# Tuning a helical minibinder against a GntR family regulator

The target, a DNA-binding GntR family transcriptional regulator from Cellvibrionales: MAKKSYLVQQTCNRLLDRVETIFGSDSPYLPSDLALATELEVSRTTLRAALEQLNGKGLIERDGAGKRVVRKPGEEDYYDISSAPASKEEVVQKYFLSLINGGKLLPGSRFSELELAKQSGCNTVTVREFLVRFSRFGLIEKKPRSQWQMVEFDARFAGELVEFRKVLEMRALVKLLDCDDGHPVWGELREVLALHQTVKRDFGKRYTEVPALDARLHQALQMGIDNRFISQFFEVVSFVCHYHYQWHKAGEKSRLRIAVDEHIDLMVAVLARDVAGAVKALEAHLDTAERTLLECATRVCSELA

The starting binder, 67 residues long: SKEAKELMKNIQELLDELLSLKKQAEKIQADDKLSDDEKKKKKSPIFKKMMYLLWKLFIVMAFLAMQ

In silico complex, binder last:
């Protein structure tokens, strides 16, 4: 007995969902073949083959009024398509990801549409359509002559990290300000503020403590967030974005003094429940951090390459 | 779907490795037996790997978003 194609099996399963919906209704007829083929985005040949399978299983019957639903589908009527071949786009996606996970595509690597098509076993139209869709995330860039490049560790990538950090920190601030007065974040913020004030009073001796206090502040800012994935991602991005403080000794003290003052302004506004003041203070701090990171981006990215 | 579950597992594995690397860098920074130059030298390859894993993480997240 010849095996049914993946497309016919998939179409059967989709038709069975419609049959289950229609069974027992006042009008137990499937739509026309044309309407079904359009809805399911399949050829009439594929649709007809799927309908013949449903008829052979006793789920539908053709009569003078159309295709009548005869019985409710059971689990045994469905094809197990979990092991079926992936779509052409899925093949390209999996192959591309395997190159990245396997270290074959690195930051800044160039590749061609033709090479990717040959190696994935897909045509260049499918490959191009995937790459165009994927490029909307800013992680690859189209180059002349059907070439593409993976995003590098450069000022552009650093800027994208900073923008993402800004979105997360503003959201975290809003959620924090909605916390009840009994929430443990308020005690943590008072302690972190006191520590900042202590460091400020003896800055010449204690400025090296500022990166640890920065980390505690940003940890406290996300305490109103209850999404573990977002908190972990924020923690890592924040840590990496502040690495430059530890790398550039020249001018480091003046930048750390500014950071301490900005942290104090933010915490004072938050503890006062001054929403507008807190938003303004956080924006000012994130803008300062962005300028500092982008000024150092080429050096940081070069030393990390 | 199965594909989305696999991508989420990959994302969590990358995050777990990134958090472990952060912890290693913090341990080095807190080590009073190391000079500033020794701390910098020990942390540099850690941050290099963290940047690479963040780059991968963004790519895997983009694949998840396409699902």
């Amino acid at each position: 007995m010849a095996k049914k194609s993946y497309l016919v099996q998939q179409t059967c399963n989709r038709l069975l969902d419609r049959v289950e919906t229609i069974f027992g209704s006042d009008s137990p007829y499937l739509p026309s073949d044309l309407a079904l083929a359009t809805e399911l985005e399949v050829s009439r040949t594929t649709l007809r083959a799927a309908l013949e399978q449903l008829n052979g299983k006793g789920l539908i019957e053709r009569d003078g009024a159309g295709k009548r639903v005869v019985r409710k589908p059971g689990e045994e009527d469905y094809y197990d398509i979990s092991s079926a071949p992936a779509s052409k786009e899925e093949v390209v996606q999996k192959y591309f990801l395997s190159l990245i996970n396997g270290g074959k595509l690195l930051p800044g690597s160039r590749f061609s549409e033709l090479e990717l098509a040959k190696q994935s076993g897909c045509n260049t139209v499918t490959v191009r359509e995937f790459l165009v869709r994927f490029s909307r995330f800013g992680l690859i860039e189209k180059k002349p002559r059907s070439q593409w490049q993976m995003v590098e560790f450069d000022a552009r990538f650093a800027g994208e990290l900073v923008e993402f950090r800004k979105v997360l920190e503003m959201r975290a601030l809003v959620k924090l300000l909605d916390c009840d007065d009994g929430h443990p974040v308020w005690g943590e913020l008072r302690e972190v503020l006191a520590l900042h004030q202590t460091v400020k009073r003896d800055f010449g001796k204690r400025y090296t403590e500022v990166p640890a206090l920065d980390a505690r502040l940003h940890q406290a800012l996300q305490m109103g967030i209850d999404n573990r994935f977002i908190s972990q991602f924020f923690e890592v991005v924040s840590f990496v974005c502040h690495y430059h403080y530890q790398w550039h000794k020249a001018g480091e003290k003046s930048r750390l003094r500014i950071a301490v003052d900005e942290h104090i302004d933010l915490m004072v506004a938050v503890l006062a429940r001054d929403v507008a003041g807190a938003v303004k203070a956080l924006e000012a701090h994130l803008d300062t951090a962005e300028r500092t990171l982008l000024e150092c981006a080429t050096r940081v990215c070069s030393e990390l390459a | 779907s199965k594909e989305a579950k696999e991508l989420m597992k990959n994302i969590q594995e990358l995050l777990d490795e990134l958090l472990s690397l952060k912890k290693q860098a913090e341990k080095i920074q807190a080590d009073d037996k190391l000079s500033d130059d020794e701390k910098k030298k020990k942390k540099s390859p850690i941050f290099k790997k963290m940047m690479y894993l963040l780059w991968k993480l963004f790519i895997v997240m983009a694949f998840l978003a396409m699902q």

Binder helix 1 runs along the target's F229 to F239 stretch. Helix 2 crosses a broad hydrophobic surface that includes target F134, F137, F153 and F157. All edits are in the binder, and residue numbers above 67 belong to the target. The structures and binding effects are computed rather than measured, so they may be mistaken.

Each variant is made from the parent, meaning the best design so far.

## The W247 rim and the helical faces

The first variant makes K40F, replacing a helix 2 lysine that rests against target W247. The edit is predicted to be tolerated and is not kept. Phenylalanine meets the same tryptophan, apparently offering little beyond what lysine's hydrocarbon stem provides.

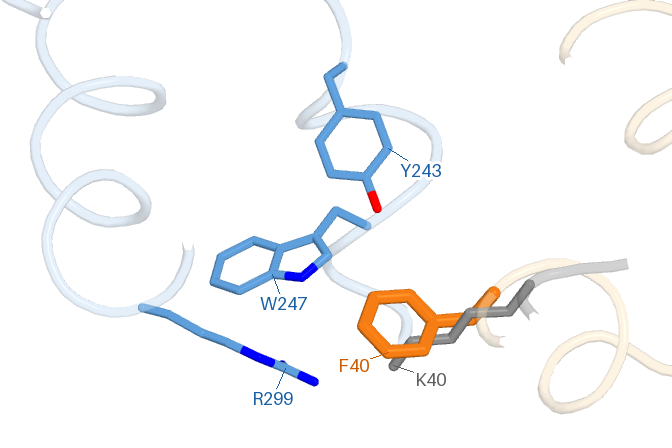
K40F near target Y243, W247 and R299, with the old side chain gray, the new one orange and target residues blue. These views use one predicted model apiece and draw its polar contacts as dashes; the text follows the consensus of the predictions, so the two can differ.

Next come L18R, E26N and Q29D in helix 1, where L18 contacts target V236, E26 contacts F239 and Q29 grazes Q246. The predicted loss is large, and the binder can no longer be placed reliably. Putting arginine's charge against a valine is a plausible cause, though the edits are not separated.

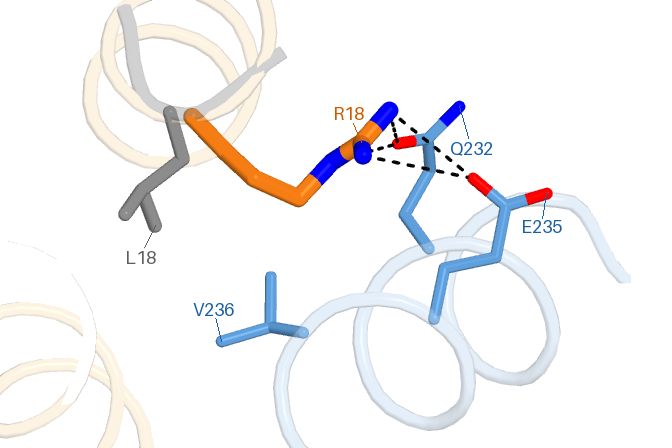
L18R beside target Q232, E235 and V236.

K40F, at target W247, is now combined with W55I and F63L. W55 lies among target I100, P107, M150 and F153 and hydrogen-bonds to the V151 backbone, while F63 sits by F96, L97 and F134. The modelled interface holds level, and the parent stays. I55 loses the hydrogen bond but keeps nonpolar contacts, and L63 gives up F96, suggesting that neither aromatic ring is essential.

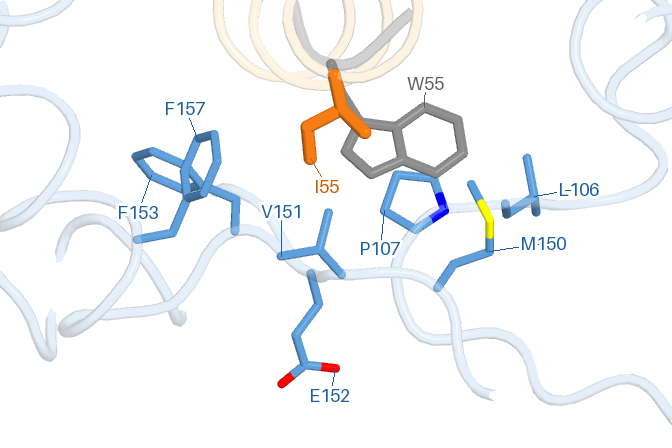
W55I among target P107, M150, V151, F153 and F157.

L19I and M51P alter a leucine touching target Q232, E235 and V236 and a methionine touching F153, F157, V240 and L304. The pair is predicted to be damaging. I19 retains only Q232 and P51 only F153. Thinner packing may be responsible, as may proline's tendency to distort a helix.

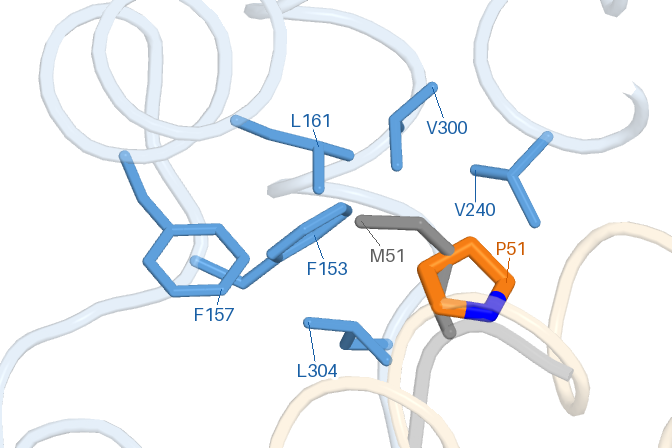
M51P with target F153, F157, V240 and L304.

E3D and K48E change a glutamate that forms a salt bridge with target K94 and a lysine that contacts L304 and A305. Neither gain nor loss is predicted, and both edits are set aside. D3 keeps the salt bridge and remains near the like-charged E90. E48 has no lasting partner, so contact with the target's C-terminus seems dispensable.

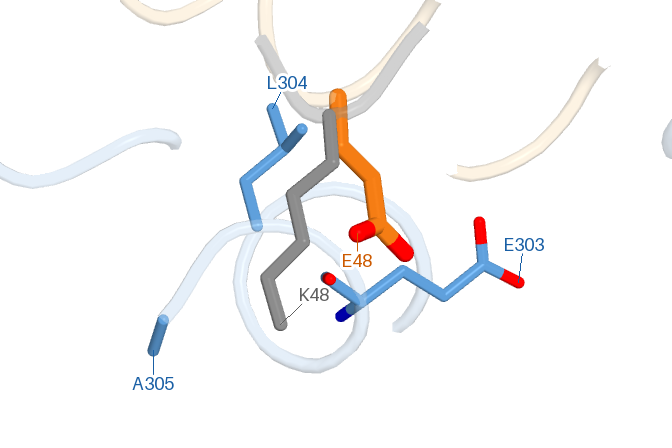
K48E next to target E303, L304 and A305.

## Around F239, F153 and Q93

A25I enlarges a helix 1 alanine facing target F239. This is predicted to be advantageous, and the variant becomes the parent. I25 reaches Y243 as well as F239, probably filling space beside the two rings that a methyl group leaves open. Nearby, binder Q29 takes over the W247 contact from K40.

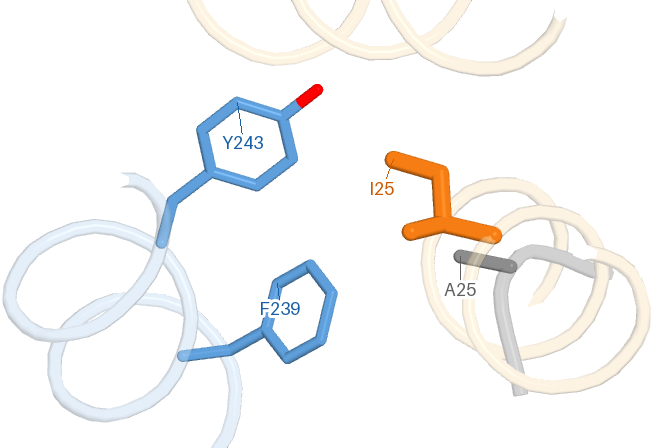
A25I facing target F239 and Y243.

M51Q replaces a methionine that, in this parent, lies against target V240, V300 and L304. It is predicted to be tolerated, leaving the parent unchanged. Q51 touches only F153, as proline did. The earlier loss therefore more likely reflects helix distortion or L19I than missing methionine contacts.

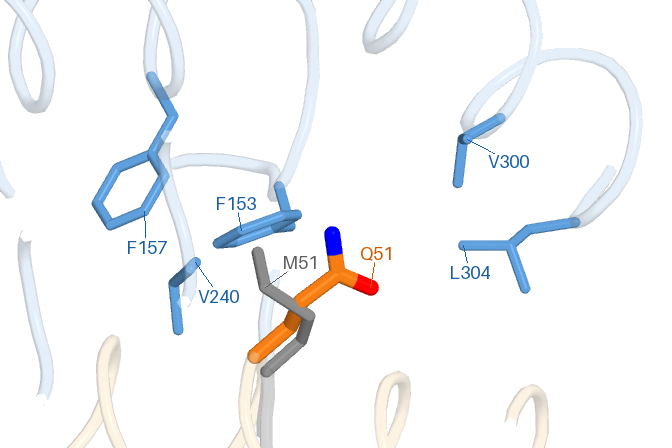
M51Q near target F153, V240, V300 and L304.

Another variant joins E3W with M51Q and F63L. E3 sits near the like-charged target E90, M51 on the V240 patch, and F63 against Q93, F96, L97, F130 and F134. The modelled interface improves, and all three edits carry forward.

W3 spreads over E90, Q93, K94 and L97 and hydrogen-bonds to Q93, while Q51 meets F153 and L63 releases F96. Since the other two edits appeared in neutral variants, added packing and reduced repulsion at position 3 are a reasonable explanation, but E3W is not tested alone.

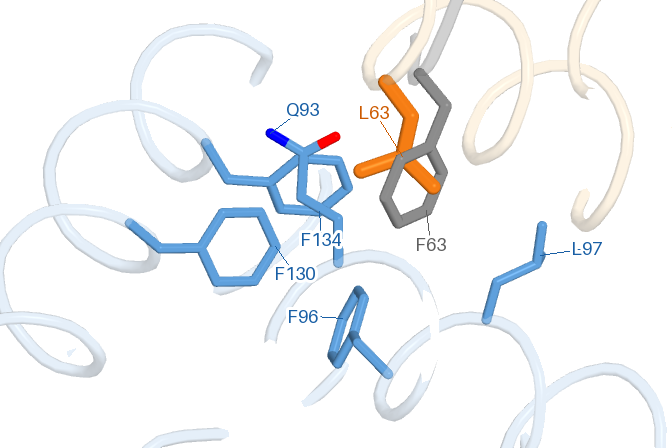
F63L among target Q93, F96, L97, F130 and F134.

K40F is tried on this parent, whose K40 again leans on target W247. The predicted effect is neutral, so lysine stays. F40 keeps that contact, and once more a ring seems to add nothing at this rim.

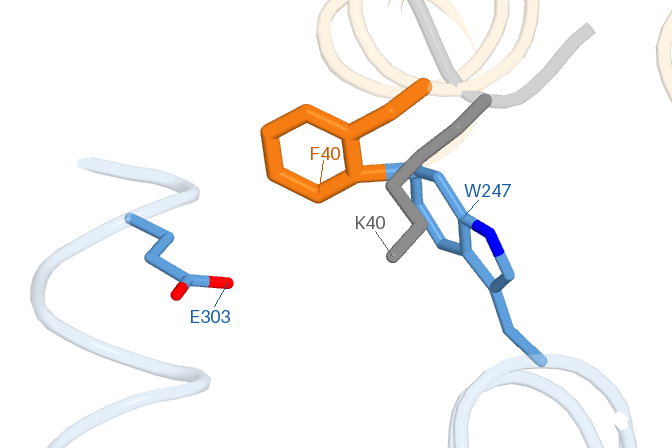
K40F alongside target W247 and E303.

## The F134 patch and the binder's N-terminus

L19Y and A62L enlarge a leucine on target Q232, E235 and V236 and an alanine tucked against F134 and F137. The modelled interface deteriorates sharply. Y19 only brushes E235, L62 trades F134 for L139, and binder A65 loses F137. Either replacement may be too bulky for a closely fitted spot.

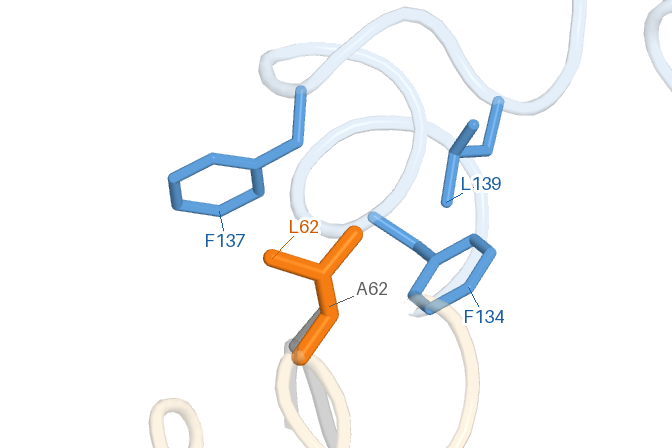
A62L against target F134, F137 and L139.

W55I and L63V shrink two helix 2 residues. W55 contacts target I100, L106, P107, M150 and F157 and bonds to the V151 backbone, while L63 contacts Q93, L97, F130 and F134. The pair is predicted to stabilize the complex and enters the parent.

I55 lies against P107, V151, E152, F153 and F157, V63 lets go of F130, and binder N10 gains a hydrogen bond to target N101. Smaller side chains may let the binder settle differently. W55I was also part of a neutral variant, so the gain may depend on V63 or on the new background.

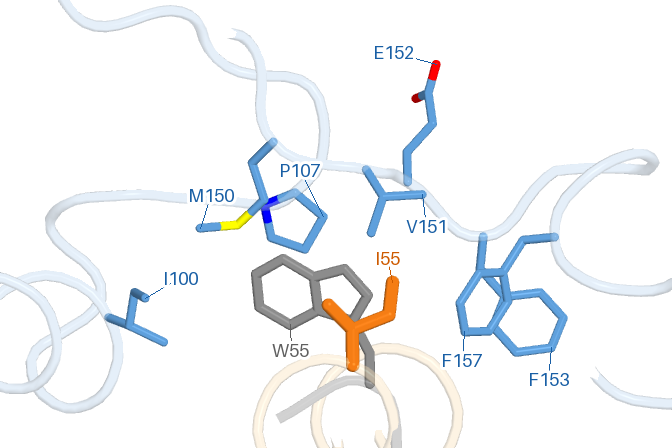
W55I with target P107, V151, E152, F153 and F157.

K2N replaces a lysine near the binder's N-terminus that touches target S83. It is predicted to be tolerated but is not adopted. N2 makes no persistent contact, which suggests that S83 contributes little.

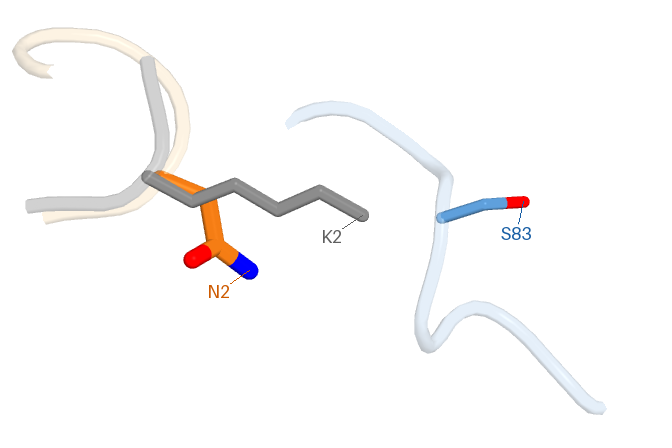
K2N near target S83.

W3Q, I59Y and M61A come together. W3 covers the target's Q93 patch, I59 contacts I100, F134, L139 and M150, and M61 contacts F229 and F233. The modelled interface is about as good as before, and the parent stands.

Y59 adds F96 and V151 contacts and hydrogen-bonds to the backbones of L139 and V151. Q3 keeps the Q93 hydrogen bond with less packing, and A61 loses touch with the target. Gains at 59 may offset losses elsewhere, or each change may matter little.

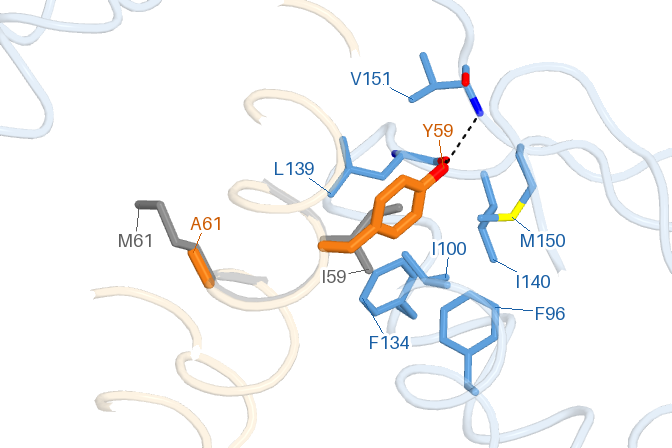
I59Y and M61A, with target F96, I100, F134, L139, M150 and V151.

## The V240 surface and its flanks

Q29Y, M50W and I59L change residues resting on target W247, F239 and the I100/F134 pocket, respectively. The result is a predicted loss. Y29 shifts to Q246, L59 keeps isoleucine's partners, and W50 extends to V236 and V240 while binder F47 and L54 lose V240. Tryptophan may be displacing its neighbors, although the other edits could share the blame.

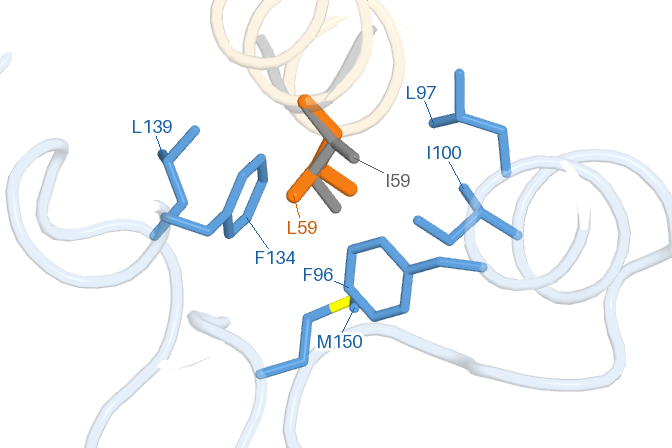
I59L amid target I100, F134, L139 and M150.

In K22T, K43A and L54K, the original K22 contacts target F239 and pairs with E235, K43 skims Y243 and W247, and L54 sits against L161 and V240. The combination is predicted to destabilize the complex severely, and no dependable binding arrangement emerges. Burying lysine's charge at 54 is a likely cause, perhaps compounded by removing the E235 salt bridge.

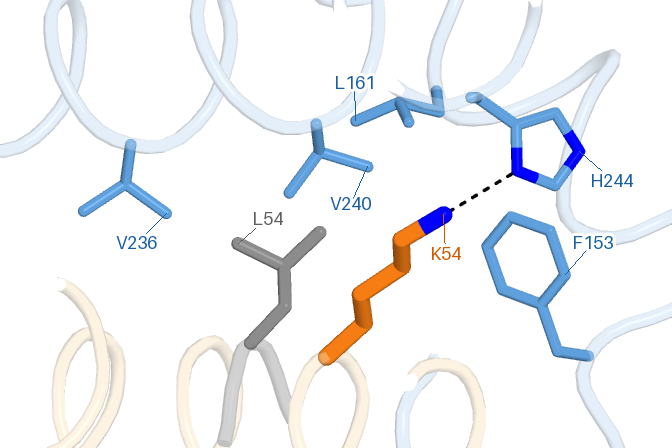
L54K near target F153, L161, V236, V240 and H244.

W3T, Q51I and V63L alter the glutamine on target F153 and two residues that both touch Q93 and L97. The variant is predicted to be damaging. I51 adds V240 and L63 regains F130, but T3 hardly reaches E90 and Q93, and the hydrogen bond from binder N10 to N101 disappears. Lost packing at 3 may contribute, although the W3Q variant held level, and so may the return to leucine at 63.

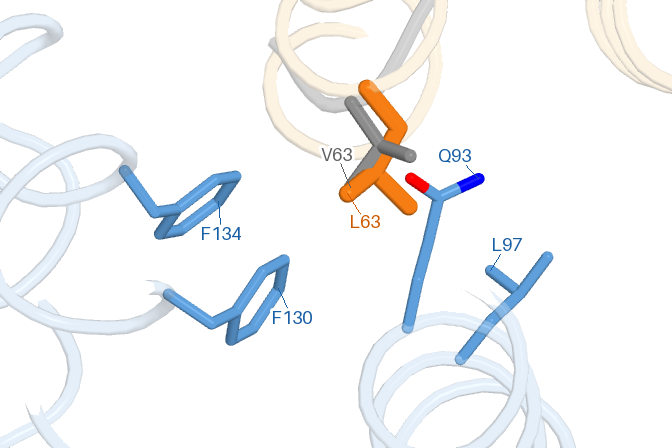
V63L beside target Q93, L97, F130 and F134.

## The whole interface

The best design carries E3W, A25I, M51Q, W55I and F63V, a large predicted gain over the start, and its interface is modelled with confidence.

Its sequence: SKWAKELMKNIQELLDELLSLKKQIEKIQADDKLSDDEKKKKKSPIFKKMQYLLIKLFIVMAVLAMQ

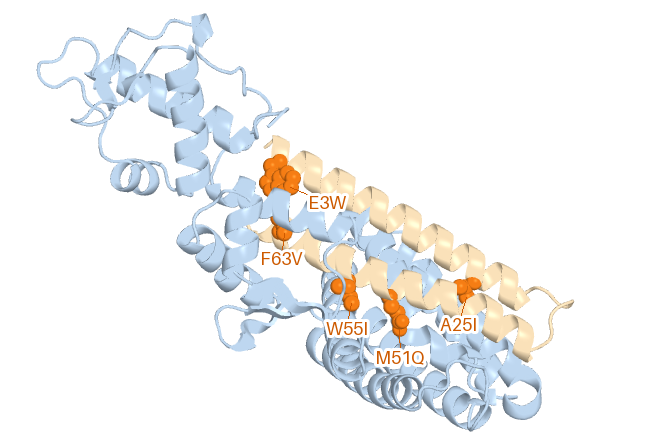
The final complex, with the target pale blue, the binder pale orange and side chains that differ from the start as orange spheres.

The predictions favor a continuous hydrophobic face with carefully sized side chains. On helix 2, L54, I55, F58, I59, A62, V63 and M66 cover the target's phenylalanine-rich surface. On helix 1, L15, L18 and L19 follow target F229 to V236, and K22 pairs with E235. L15, F58 and M66 are never edited, so their roles are inferred from contacts alone.

The clearest single preference is isoleucine over alanine at 25, against target F239 and Y243. Tryptophan at 3 and compact, branched residues at 55 and 63 are favored within combinations. Positions 2, 40 and 48 look permissive, and 51 accepts glutamine.

The things to avoid are all inferred from combined edits: charge at 18 or 54, proline within helix 2, and extra bulk at 19, 50 or 62.